The target is the ribonuclease P protein component from Cardinium.

Target sequence: MGKNNLPKCHRLTNRKHIKMLFQEGRRLRLHLCSVFYLQKKQEQFRCNQVLFAVSKRHLRSAVQRNKVKRLLREAYRINKYLLDDVLAPTGFAFLIGYVYTGKEEEIHYPILNKAVIRSLQHLSALLSQALY

Starting nanobody (VHH), numbered sequentially along the chain: QVQLVESGGGLVQAGGSLRLSCAASRRGPILYVMAWFRQAPGKEREFVAKILDIFDFTTYGDSVKGRFTISRDNAEYLVYLQMDSLKPEDTAVYYCAASTNMRAKDSPSDYDYWGQGTQVTVSS

All structures and changes in binding described here are a computational model's predictions, not measurements.

The first variant carries D53V in the binder's CDR2, and its predicted binding is weaker than that of the starting sequence. The aspartate donates no bulk to speak of but forms a hydrogen bond with target S55, which a valine side chain cannot do. The model finds no reliable placement for this variant, so the loss of that bond is only a plausible explanation. D53 is retained.

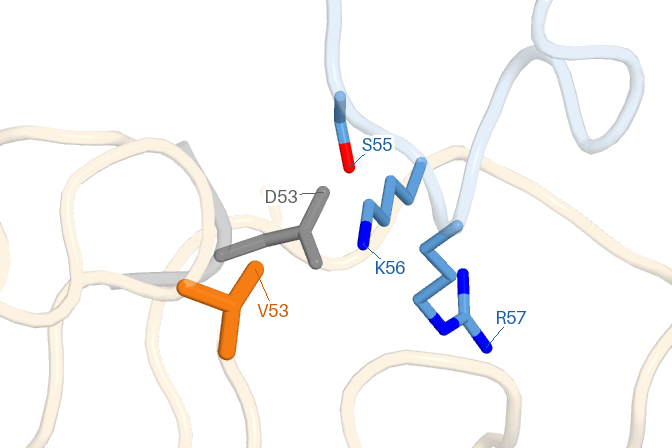
Close-up of D53V near target S55, K56 and R57, with the old side chain in gray, the new one in orange and target residues in blue. Each close-up shows one of several predicted models, with close polar atoms joined by dashes; the text follows the consensus of the predictions, so the two can differ.

The mutation I30T, in CDR1, strengthens predicted binding. Isoleucine lies against target H58 and T101, whereas threonine lies against R57 and H58 and adds a hydrogen bond to the histidine. Elsewhere, binder Y32 meets target S55 and binder R103 meets target F36, although framework residue A75 loses its backbone hydrogen bond to target R60. A small hydroxyl-bearing residue probably suits this polar loop better than a purely hydrocarbon one. This variant becomes the parent sequence, on which further mutations are made.

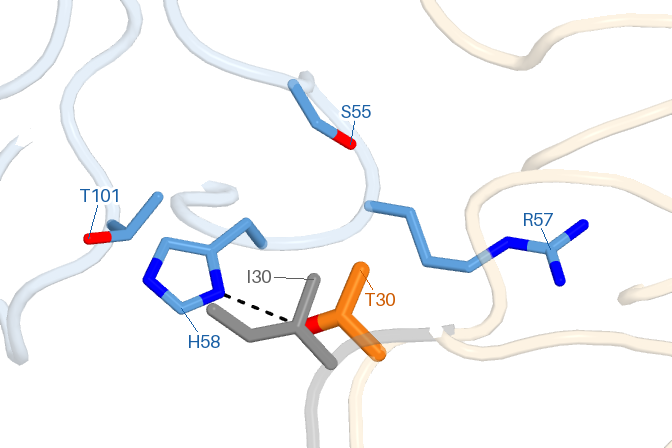
The I30T mutation with target S55, R57, H58 and T101.

With F57L in CDR2, predicted binding is stronger than in the parent sequence. The phenylalanine rests on R15, I18 and K19 of a target helix, and leucine settles against K19 and F22 of the same helix. Binder D53 also gains close contact with target S55 and hydrogen bonds to the backbone of target K56 and R57. The smaller side chain may let CDR2 seat more comfortably while keeping a nonpolar surface against the helix. F57L is carried forward.

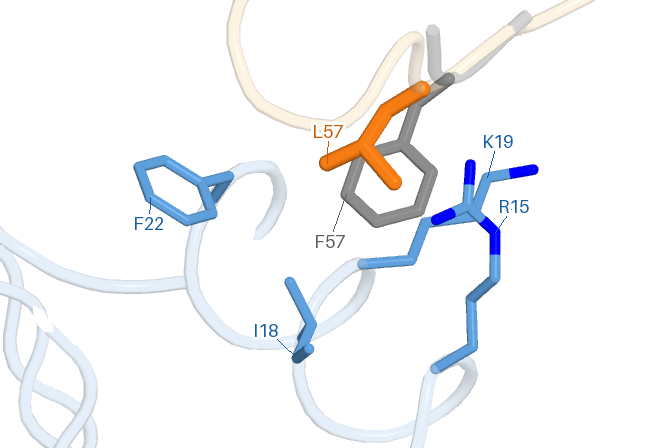
Binder position 57 in F57L, beside target R15, I18, K19 and F22.

T58I, at the next CDR2 position, leaves predicted binding essentially unchanged. Threonine and isoleucine both form a hydrogen bond to target K19 through the binder's backbone. Since that bond needs no particular side chain, exchanging a hydroxyl-bearing residue for a similarly branched nonpolar one appears to matter little. The parent sequence keeps T58.

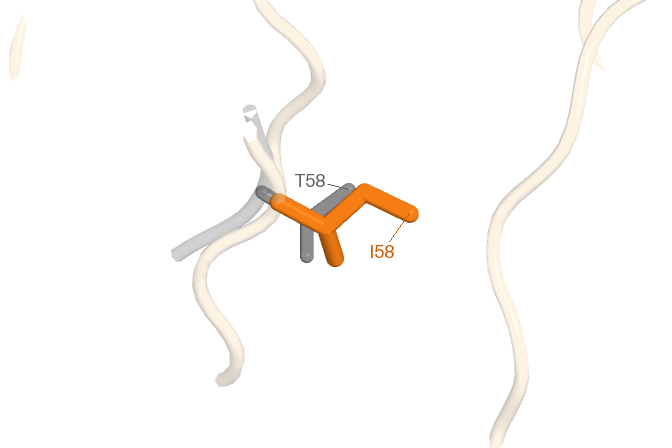
Close-up of T58I, with no target residue near enough to be drawn.

Predicted binding becomes much weaker with L57E in CDR2. Leucine touches target K19 and F22, but glutamate keeps only K19, and binder D56 loses its backbone hydrogen bond to target R15. An acidic residue might seem a natural partner for a helix bearing arginine and lysine, yet no salt bridge appears. The site seems to favor nonpolar contact, including with the hydrocarbon stem of the lysine, over charge pairing. Leucine stays.

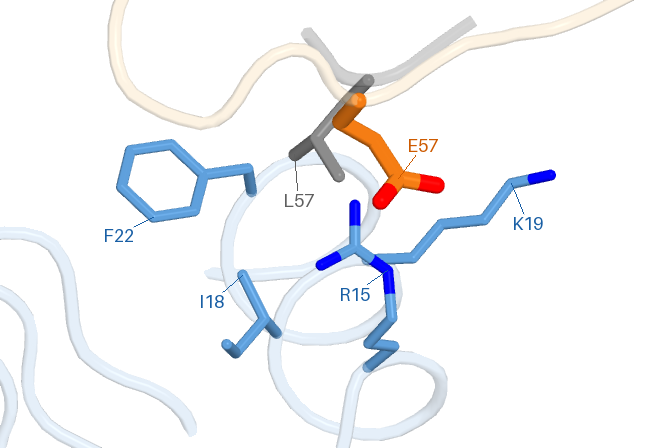
The L57E mutation alongside target R15, I18, K19 and F22.

The CDR1 mutation Y32L gives far weaker predicted binding. Tyrosine lies against target S55, which the shorter leucine only grazes. The effects spread across the binder: L52 leaves target F22, T59 loses its hydrogen bond to target Q23, and R103 leaves target F36. New contacts, from binder K50, D53 and I54 to target Q23, R57 and A53 respectively, do not compensate. The aromatic ring may therefore help to set the position of the whole binding surface, and Y32 is kept.

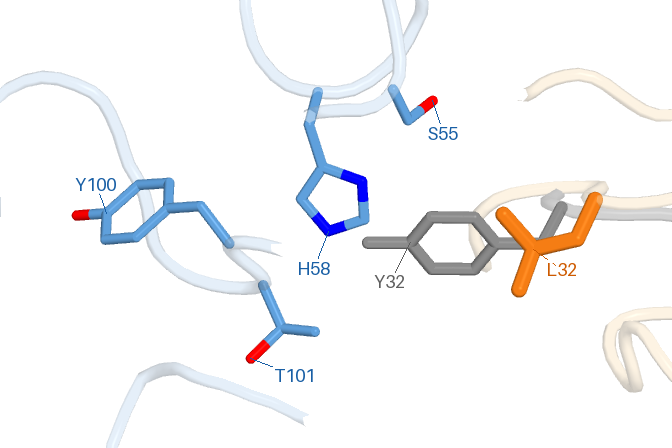
Close-up of Y32L with target S55, H58, Y100 and T101.

Shortening a CDR2 side chain through L52V weakens predicted binding. Leucine reaches the ring of target F22, while valine makes no consistent contact with the target. Binder L31 gains a backbone hydrogen bond to target R57, and binder R26 is no longer near the like charge of target R60, but these changes are not enough. Position 52 apparently needs the reach of leucine, which remains in the parent sequence.

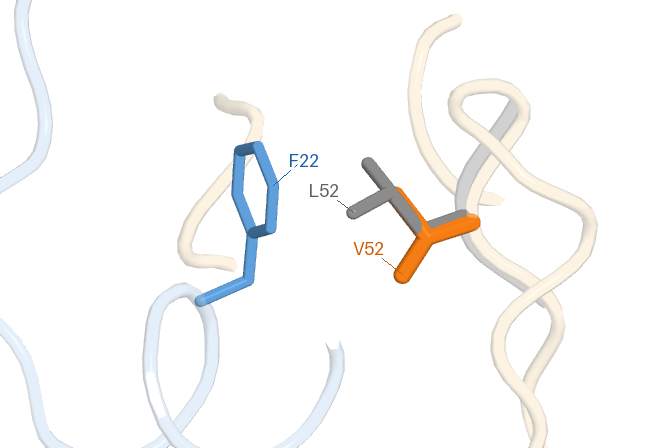
The L52V mutation next to target F22.

The variant carrying L57Q is predicted to bind more weakly than the parent sequence. Of leucine's contacts with target K19 and F22, glutamine retains only F22, and binder F55 and D56 both lose their backbone hydrogen bonds to target R15. Glutamine resembles glutamate in shape but is neutral, and its penalty is smaller. Together the variants suggest that polarity is unwelcome here and that a negative charge adds to the cost. The mutation is discarded.

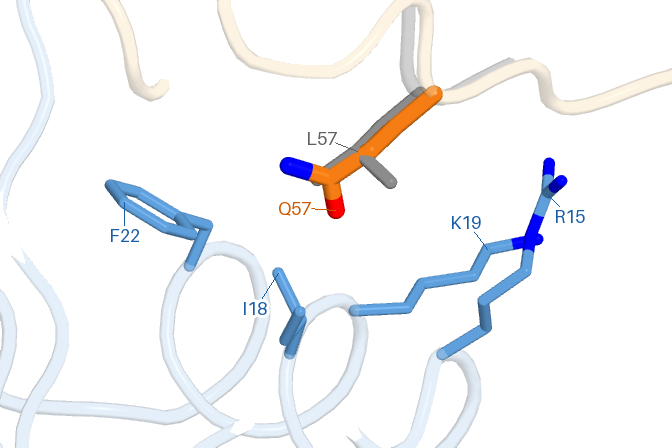
Binder position 57 in L57Q, with target R15, I18, K19 and F22.

For T58W in CDR2, predicted binding is weaker. The backbone hydrogen bond to target K19 persists, but the tryptophan ring adds no contact, and binder F55 loses touch with target I18. Given that isoleucine is tolerated, the likely difficulty is bulk, which may shift the neighboring part of the loop. T58 is again retained.

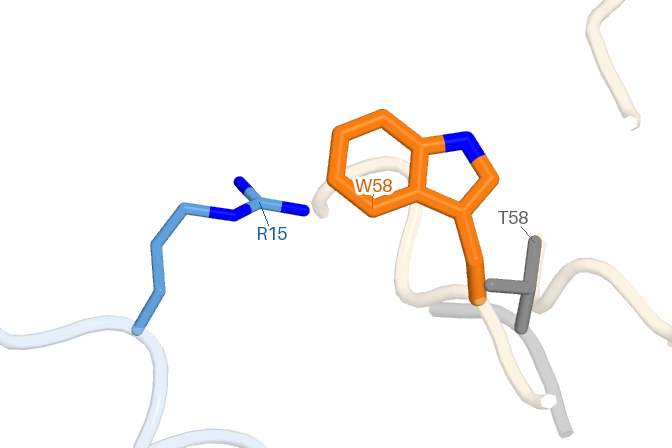
Close-up of T58W with target R15.

I54L, also in CDR2, yields stronger predicted binding. In the parent sequence, isoleucine sits against target F22, V54 and S55, and leucine keeps these partners while also reaching V99. Binder R26 moves away from the like charge of target R60, although binder D53 gives up its hydrogen bonds to the backbone of target K56 and R57. Leucine is the same size as isoleucine but branches farther from the backbone, which probably fits this largely nonpolar site better. The parent sequence now contains I30T, F57L and I54L.

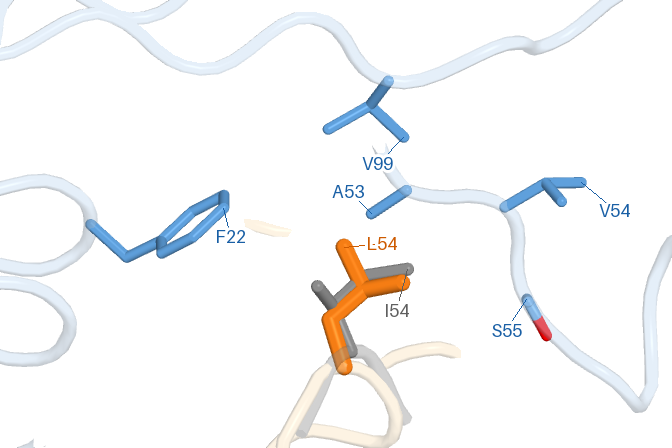
The I54L mutation among target F22, A53, V54, S55 and V99.

Enlarging the same residue with L54F makes predicted binding weaker. Phenylalanine preserves leucine's contacts with target F22, S55 and V99 but loses target V54. Because isoleucine and phenylalanine both fall short of leucine, shape seems to matter beyond hydrophobicity alone, and a flat, rigid ring may fit the site less closely. L54 is kept.

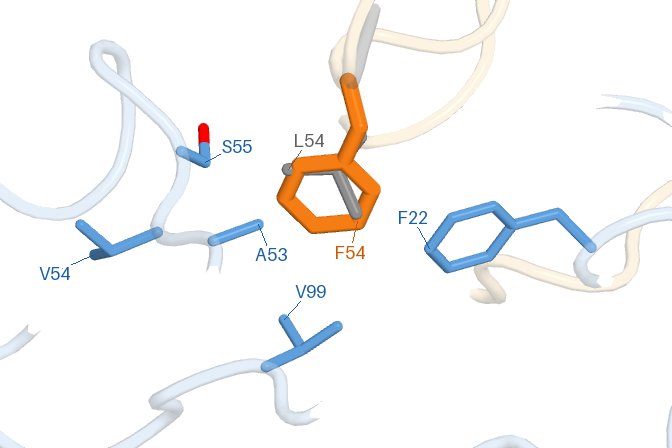
Close-up of L54F with target F22, A53, V54, S55 and V99.

In CDR3, R103Q strengthens predicted binding. Arginine and glutamine both form hydrogen bonds to the backbone of target F22 and G25, and both lie against target F36, so the contacts do not explain the gain. One possibility is that a neutral amide provides the same bonds without bringing a positive charge to a basic surface that includes target R27. R103Q joins the parent sequence.

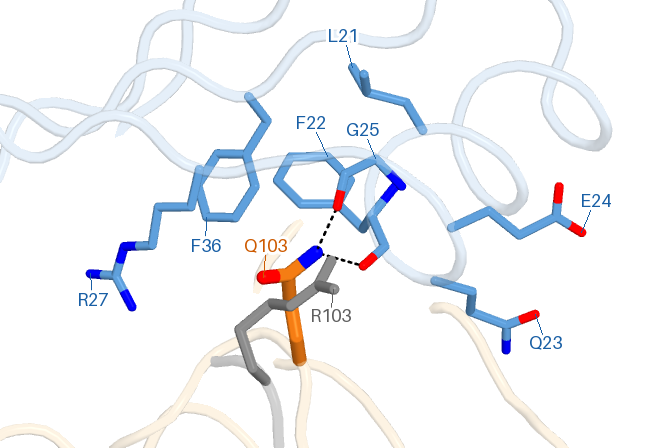
The R103Q mutation with target L21, F22, Q23, E24, G25, R27 and F36.

Predicted binding is far weaker when the CDR2 mutation L57W is introduced. In the current parent sequence, leucine rests on target R15, I18 and K19, whereas tryptophan rests on I18, K19 and F22. Its binder neighbors are disturbed: L52 loses target F22, and F55 loses both its contact with target L51 and its backbone hydrogen bond to target R15. The large ring probably crowds them out of place, consistent with the earlier preference for leucine over phenylalanine. Leucine remains at position 57.

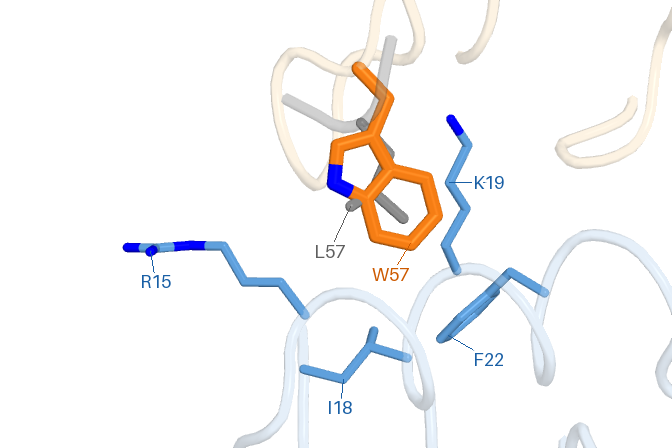
Binder position 57 in L57W, near target R15, I18, K19 and F22.

The CDR3 variant M102K shows weaker predicted binding. Methionine lies across F36 and V99 on the target's strands. Lysine keeps those contacts but places its positive charge near target R27. Electrostatic repulsion is the likely cost, perhaps together with the difficulty of holding a charged group against a nonpolar patch. The parent sequence retains M102.

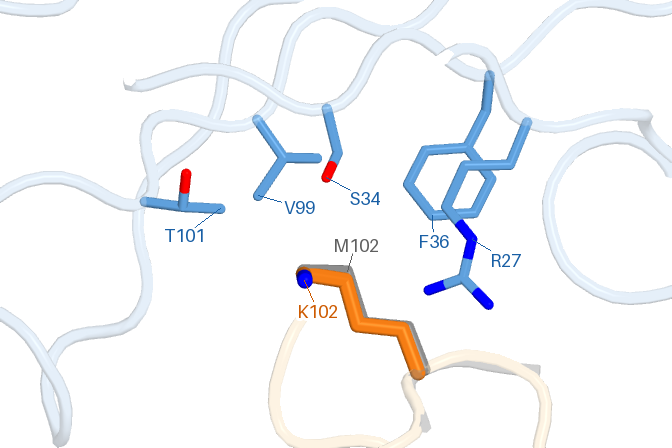
Close-up of M102K with target R27, S34, F36, V99 and T101.

Replacing an aromatic CDR2 residue through F55V weakens predicted binding. Phenylalanine spans target I18 and F22 on the helix and L51 and A53 on a strand. Valine keeps the backbone hydrogen bond to target R15, but its side chain reaches only I18, and binder L57 loses its own contact with that residue. Binder D53 regains close contact with target S55 and its bonds to the backbone of target K56 and R57, which does not offset the loss. Valine appears too small to fill this hydrophobic pocket, so F55 stays.

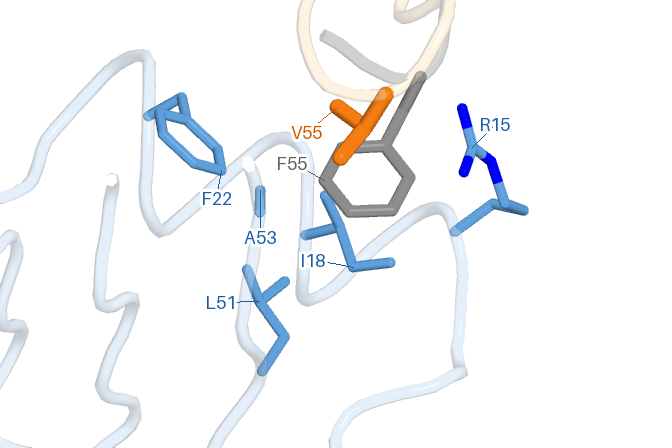
The F55V mutation with target R15, I18, F22, L51 and A53.

With F55Y, predicted binding is about the same as in the parent sequence. Tyrosine preserves the backbone hydrogen bond to target R15 and the contacts with I18, F22 and L51, though not with A53. Binder D53 gains a hydrogen bond to the backbone of target R57, and framework residues N74 and Y77 engage target R60. The aromatic ring seems to be the important feature, with the added hydroxyl tolerated but giving no net benefit. The mutation is not adopted.

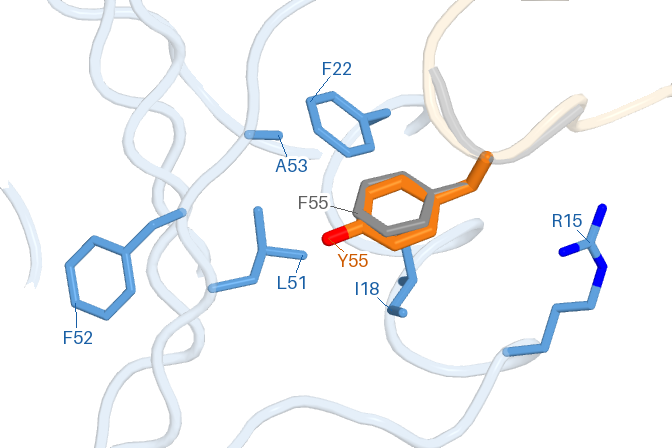
Close-up of F55Y with target R15, I18, F22, L51, F52 and A53.

L54F, now made on the parent sequence that includes R103Q, again gives weaker predicted binding. As before, phenylalanine touches target F22, S55 and V99 but lacks leucine's contact with target V54. The preference for leucine thus holds with either residue at binder position 103, and L54 is retained.

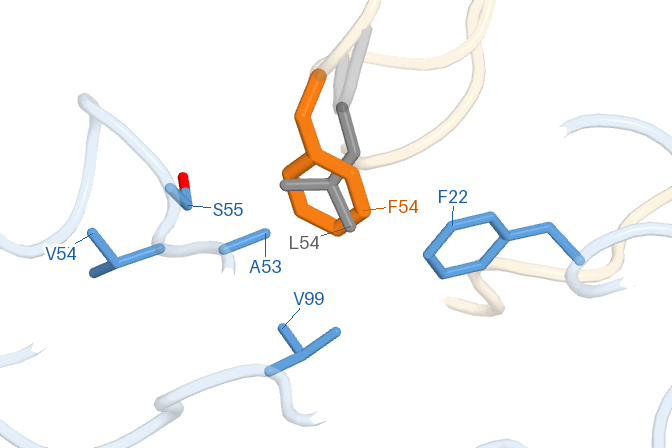
The L54F mutation with target F22, A53, V54, S55 and V99.

The best design overall combines I30T, I54L, F57L and R103Q. Its predicted binding is far stronger than that of the starting sequence, and its interface is modelled with confidence.

Final sequence: QVQLVESGGGLVQAGGSLRLSCAASRRGPTLYVMAWFRQAPGKEREFVAKILDLFDLTTYGDSVKGRFTISRDNAEYLVYLQMDSLKPEDTAVYYCAASTNMQAKDSPSDYDYWGQGTQVTVSS

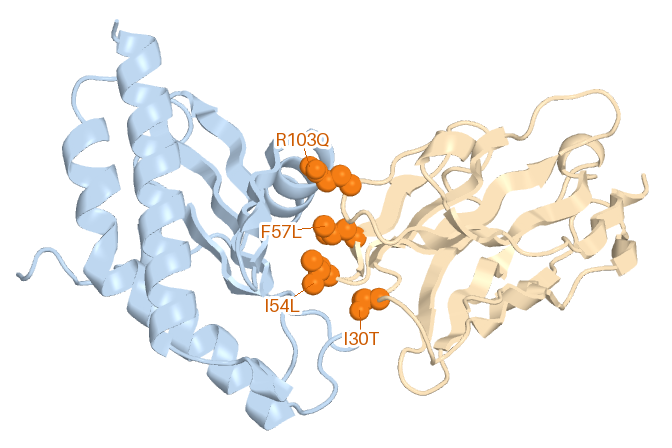
The whole final complex, with the target in pale blue, the binder in pale orange and the side chains that differ from the start as orange spheres.

On this target, the predictions favor a hydrophobic CDR2 of carefully matched size. Binder position 55 calls for an aromatic ring, phenylalanine or tyrosine, in the pocket around target I18, F22 and L51. Leucine is the preferred residue among those tried at binder position 52, where it reaches target F22, at 54, where it extends to target V54 and V99, and at 57, where it lies along the target helix. Binder position 58 contributes through its backbone and accepts threonine or isoleucine.

Around this core, the predictions favor a small polar threonine at binder position 30 to bond with target H58, and tyrosine at 32 and, less certainly, aspartate at 53 to engage target S55. In CDR3, they favor uncharged residues: methionine at 102 against target F36 and V99, and glutamine at 103 to bond with the target backbone. The changes they disfavor are shorter side chains at binder positions 32, 52 and 55, large rings at 54, 57 and 58, polar or acidic residues at 57, and positive charge near target R27.